# Side-chain swaps in a minibinder for a Crp-type protein

The target is an HTH crp-type domain-containing protein from Synechococcales.

Target sequence: MTTSRPPQALRLTLQPHDVLPDGLHWRIQDGYIRTASLDEDGESFILGLWGPGDWVTNAFSVLNPVEIQCLSTVVVEQGHPSEAEILAFLHHQIRNTEELFEINRIRGAESRLLKLLRWLGTRFGQVSSRGYRLSLRDMNLTHQSLAEICGLTRVTVTKTLNHFKRHGLLQKVSDTDLMVSLDSPTMAG

Starting binder sequence: SLLERARLFGRHTGSESPRGVGLWLVVLRAEREWARAIQSGASDEAVERAAEAYRRARERAYQ

Computed backbone of the complex, before any changes:
Amino acid sequence: MTTSRPPQALRLTLQPHDVLPDGLHWRIQDGYIRTASLDEDGESFILGLWGPGDWVTNAFSVLNPVEIQCLSTVVVEQGHPSEAEILAFLHHQIRNTEELFEINRIRGAESRLLKLLRWLGTRFGQVSSRGYRLSLRDMNLTHQSLAEICGLTRVTVTKTLNHFKRHGLLQKVSDTDLMVSLDSPTMAG
Amino acid sequence: SLLERARLFGRHTGSESPRGVGLWLVVLRAEREWARAIQSGASDEAVERAAEAYRRARERAYQ
């Protein structure tokens, strides 16, 4: 009988704000990760958001650095994705980058933040008749995190979220969850 | 280079002084050692020690 080596899958549990080391490939088992780079002035810019089932890596990026940072508590496995899995990752990265770039080109803080919340809803939310239900607790998306993604100040995010609640665009549905209204024209002005 | 990356992280945290850049160099070296421990198939204990060293270095650099 031929003996085989056991699978050498390394599994890590990481805390919010922890960063994974460069050049390795990770499968997200639980939790949420952001990828981001720094410009010449040291200002962070987002490249993508990732959740359970995704492969994530910075091995293919032409940017340096690219940080793989945990938003929430995260469980990942280190591994070696198949060619099909690499292709899927690359497609997800292109979508992430292009959609976030498009969001960040929106003039007006309110329209930009609302589009971001709706985008998060389509990616990570539960669809209902009243909109997208998002668990910000599960994603650990603080007002500071949203500010960093949208290029706003934390104070501006807080003010804008309160404005959305007053006008029915956001609804708190539990201690941890928000209902984000369905996509609508941003030209109502 | 590693130094250029450390300076960039220093700008990010507002700590571009020699001390701040030095702290980021420690972070980057610890990251490399953590990656090497994983790639070489080191014991779970050795991997965890490297991860903890990285985490502590990063916390100090962000002060």

All structures and outcomes here are computed predictions, and none has been tested by experiment.

## Step 1

What does H12->R, in helix 1, do to the starting design, our first template?

The calculation strongly disfavors it. Binder H12 rests against target L38 and G42 and hydrogen bonds to the G42 backbone, whereas the arginine variant cannot be placed reliably. A long, charged side chain may be unable to reproduce that close fit.

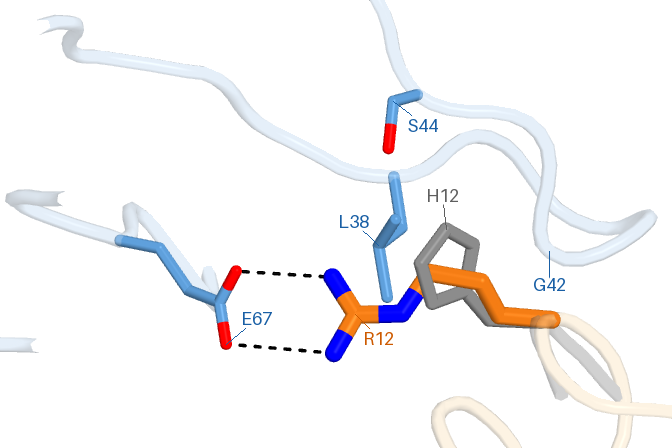
H12->R beside target L38, G42, S44 and E67, with the old side chain gray, the new one orange and target residues blue. These views use one predicted model apiece and draw its polar contacts as dashes; the text follows the consensus of the predictions, so the two can differ.

## Step 2

How does a different ring fare there, with H12->Y?

This swap is also strongly disfavored, and the binding arrangement is again uncertain. Tyrosine is larger than histidine and lacks its ring nitrogens, so the spot beside target G42 probably calls for compact, precisely placed hydrogen bonding. H12 stays.

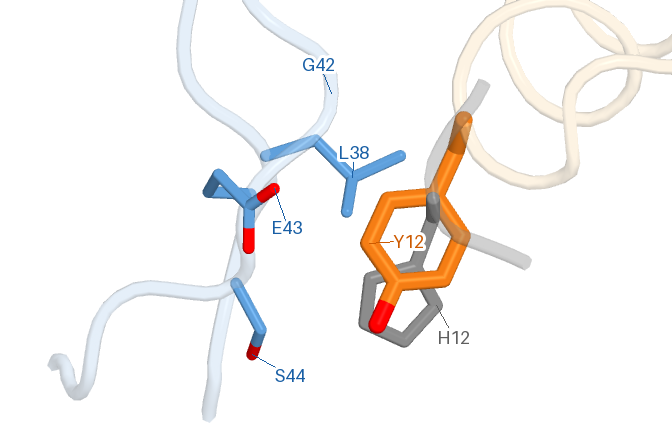
H12->Y with target L38, G42, E43 and S44.

## Step 3

What follows from R32->Q in helix 2?

The calculation favors it, and this design becomes the template. Neither side chain touches the target consistently, so contacts do not explain the gain. Removing a positive charge might act indirectly, through the binder's own helices.

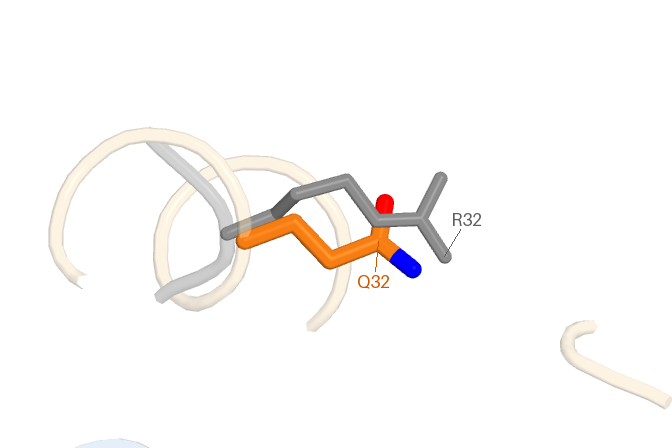
R32->Q, with no target residue near enough to draw.

## Step 4

With Q32 in place, how does W34->I in helix 2 fare?

It is heavily disfavored. Binder W34 lies across V19, L20 and P21 of a target loop, but with isoleucine no dependable complex emerges. Being hydrophobic is apparently not enough, and a short, branched side chain may be a poor substitute for a flat aromatic face.

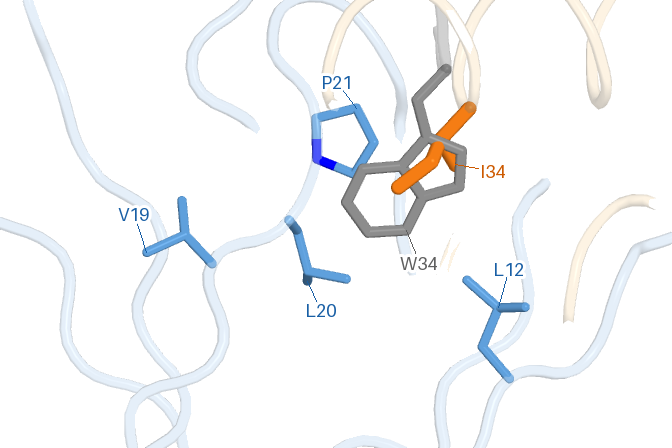
W34->I near target L12, V19, L20 and P21.

## Step 5

What is the effect of L8->H in helix 1?

The result is strongly disfavored relative to the template. Binder L8 nestles against target L38, E40 and P65, while the histidine variant has no well-defined position on the target. A rigid, polar ring may fit badly where an aliphatic chain sat.

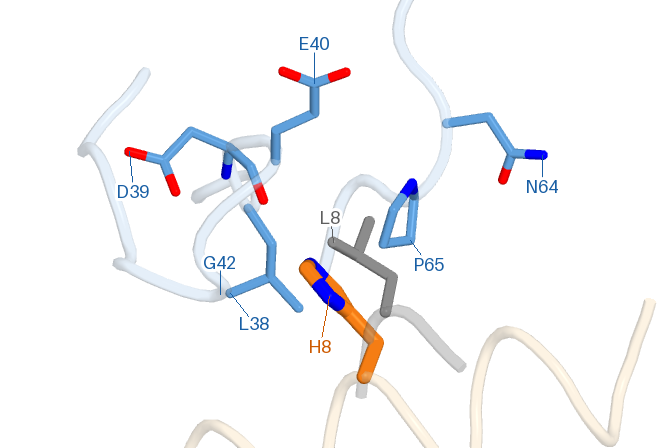
L8->H among target L38, D39, E40, G42, N64 and P65.

## Step 6

And if the swap is L8->M?

Methionine is disfavored too, though less severely. It retains leucine's contacts with target L38 and P65 but loses E40. A flexible chain seems easier to accommodate than a ring, and the missing contact may account for the remaining cost. The template keeps L8.

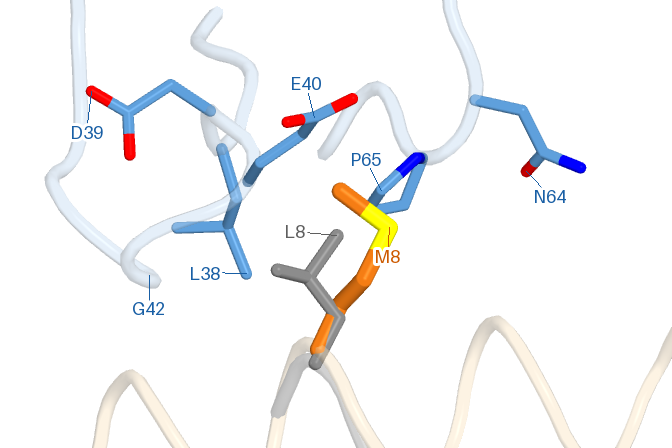
L8->M among target L38, D39, E40, G42, N64 and P65.

## Step 7

How does the calculation judge Y54->R in helix 3?

It disfavors the swap. Both residues touch target V19, so no lost partner explains the drop. Tyrosine's ring plausibly covers this nonpolar valine better than a mobile, charged arginine does.

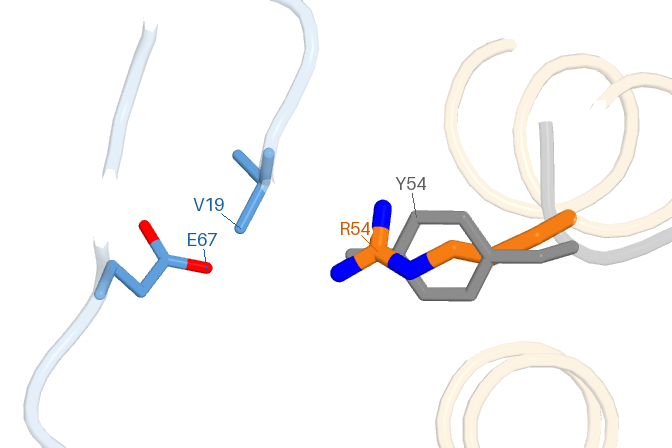
Y54->R with target V19 and E67.

## Step 8

What happens with I38->M, an exchange of hydrophobic residues in helix 2?

It is disfavored by a wide margin. Binder I38 fits among target L10, L24, W26 and Q78. Methionine keeps L10 and W26 and reaches P21, but gives up L24 and Q78, while binder W34 loses contact with target L20. This patch appears to select for isoleucine's branched shape as well as its nonpolar character.

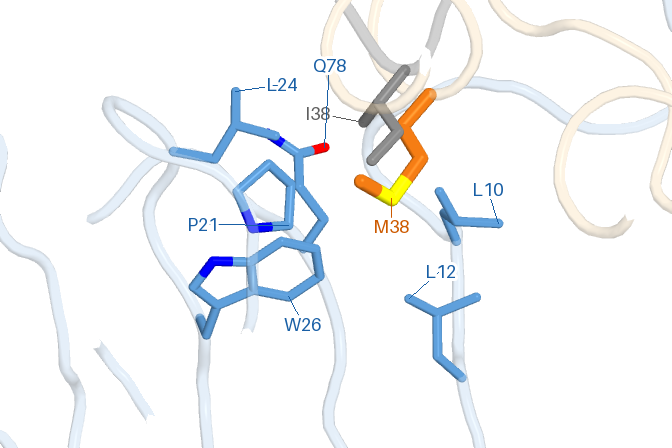
I38->M amid target L10, L12, P21, L24, W26 and Q78.

## Step 9

Where does D44->G, in helix 3, leave the design?

It comes out about level with the template, which is retained. Binder D44 has no lasting target partner, and glycine only grazes the target's R5. The acidic side chain seems to contribute little to the interface.

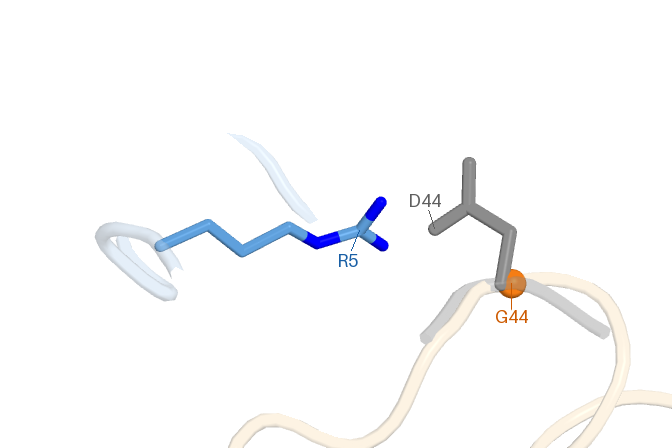
D44->G near the target's R5.

## Step 10

What comes of F9->M in helix 1?

The swap is disfavored by the calculation. Binder F9 presses against target L38, P65 and E67, whereas methionine only brushes L38 and E67 and misses P65. The broad ring probably fills this surface in a way a slender chain cannot.

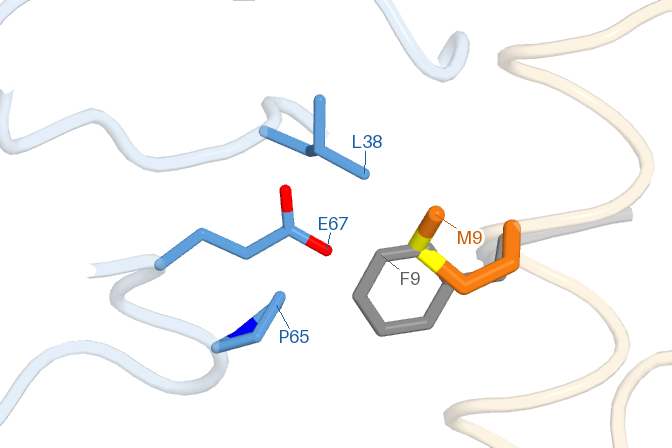
F9->M with target L38, P65 and E67.

## Step 11

How does R5->V, in the binder's first helix, compare with the template?

It is strongly disfavored. Binder R5 forms a salt bridge with target D22 and leans on N64, but with valine the prediction settles on no trustworthy arrangement. Valine has neither the reach nor the charge for that bridge, which likely explains the loss.

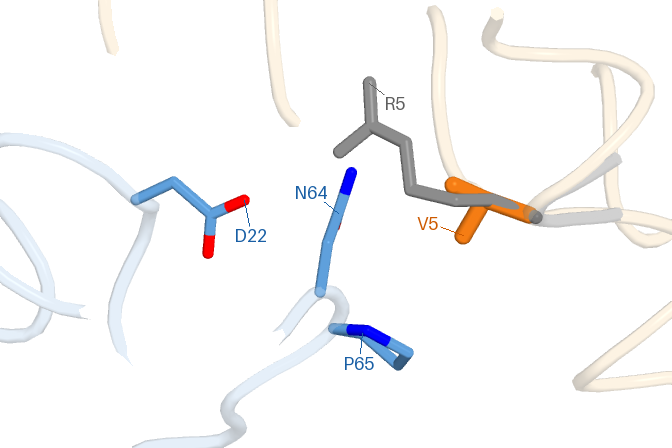
R5->V, overlaid on the earlier design's pose, with target D22, N64 and P65.

## Step 12

What does A42->Y do in a binder loop?

The calculation is essentially indifferent, and A42 stays. Neither residue makes a persistent target contact, so the added ring presumably has nothing to engage.

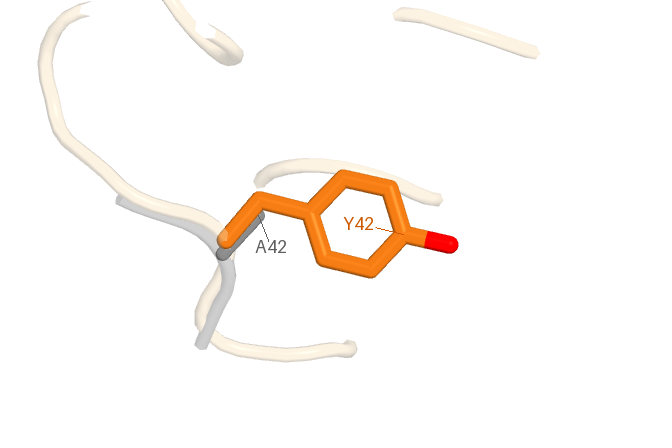
A42->Y, with no target residue near enough to draw.

## Step 13

How does E31->Y in helix 2 turn out?

The calculation disfavors it sharply. Binder E31 touches target P21 and D22 and hydrogen bonds to the D22 backbone, although this brings two negative charges close. With tyrosine, the binder's placement becomes unreliable. Any relief of repulsion seems outweighed, perhaps because the ring is too bulky beside this loop.

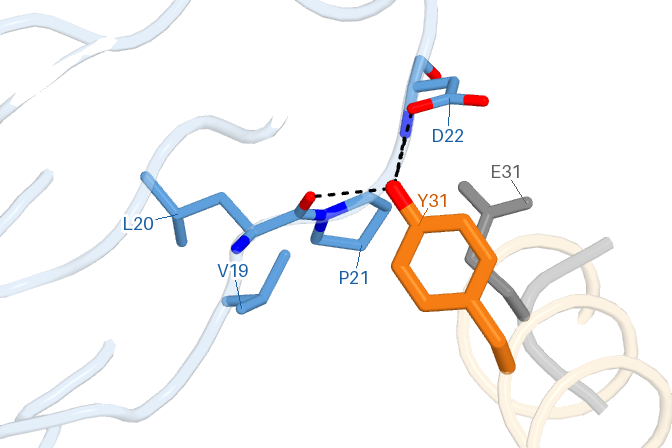
E31->Y alongside target V19, L20, P21 and D22.

## Step 14

What is the result of W34->F in helix 2?

It is favored, and F34 joins Q32 in the new template. Tryptophan contacts target V19, L20 and P21, while phenylalanine keeps P21 and trades the other two for L12. Together with step 4, this suggests that the site prefers an aromatic ring, and that the smaller one sits better between the target's loop and strand.

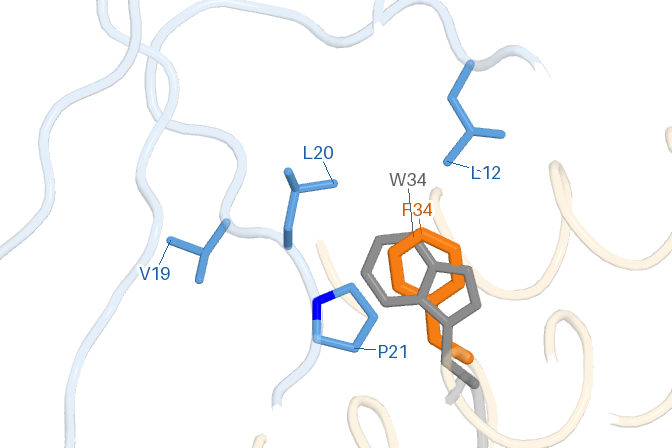
W34->F near target L12, V19, L20 and P21.

## Step 15

On this template, what does E31->Q change?

It is neither favored nor disfavored, so E31 remains. Glutamine preserves the contact with target P21 and removes the repulsion with D22, but loses the hydrogen bond to that residue's backbone. The two effects may cancel. The bond thus looks dispensable, which supports bulk as the problem in step 13.

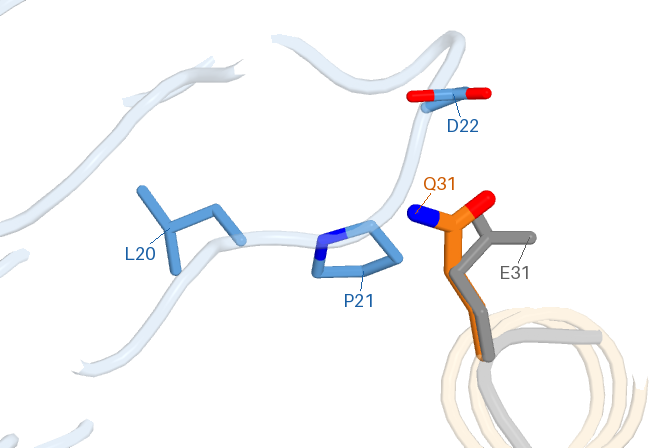
E31->Q alongside target L20, P21 and D22.

## Step 16

How does L8->K in helix 1 fare?

The calculation rates it about even with the template, and L8 is kept. Like leucine, lysine lies against target L38 and E40. It loses P65 but adds hydrogen bonds to the backbones of L38 and N64, while elsewhere binder R55 no longer rests against target D18. Lysine's carbon chain may stand in for leucine, with the new bonds offsetting the losses.

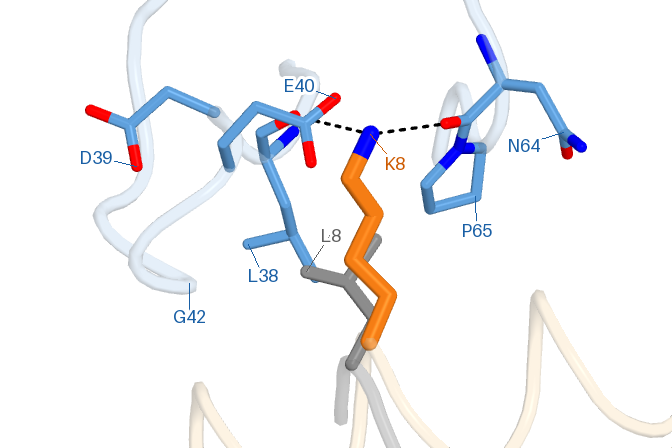
L8->K among target L38, D39, E40, G42, N64 and P65.

## The resulting design

The best design carries R32->Q/W34->F and is strongly favored over the start by the calculation, with a confidently predicted interface.

Final binder sequence: SLLERARLFGRHTGSESPRGVGLWLVVLRAEQEFARAIQSGASDEAVERAAEAYRRARERAYQ

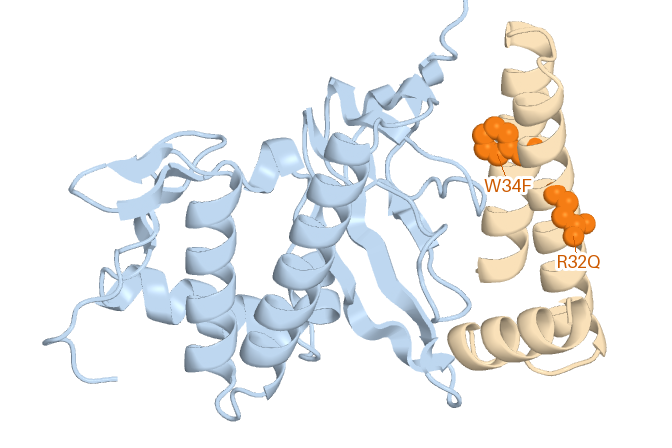
The final complex, with the target pale blue, the binder pale orange and the side chains of R32->Q/W34->F as orange spheres.

## What this target wants from a binder

In helix 1, the predictions favor R5 for its salt bridge to target D22, the ring of F9 against target L38 and P65, and a compact H12 bonded to the backbone of target G42. Position 8 accepts leucine or lysine, both of which contact target L38 and E40.

In helix 2, they favor phenylalanine at 34, against target L12 and P21, and isoleucine at 38, among target L10, L24, W26 and Q78. Position 31 takes glutamate or glutamine. Glutamine is preferred to arginine at 32, for reasons the contacts do not reveal.

In helix 3, tyrosine at 54 is preferred to arginine over target V19. Binder R55 and R58 form modelled salt bridges with target D18 and E67, respectively, though no swap tests their worth.

The swaps at binder positions 42 and 44 make little difference. The predictions argue most strongly against valine at 5, histidine at 8, larger residues at 12, tyrosine at 31 and isoleucine at 34. They also disfavor methionine at 8, 9 and especially 38, suggesting that these nonpolar sites need a matching shape.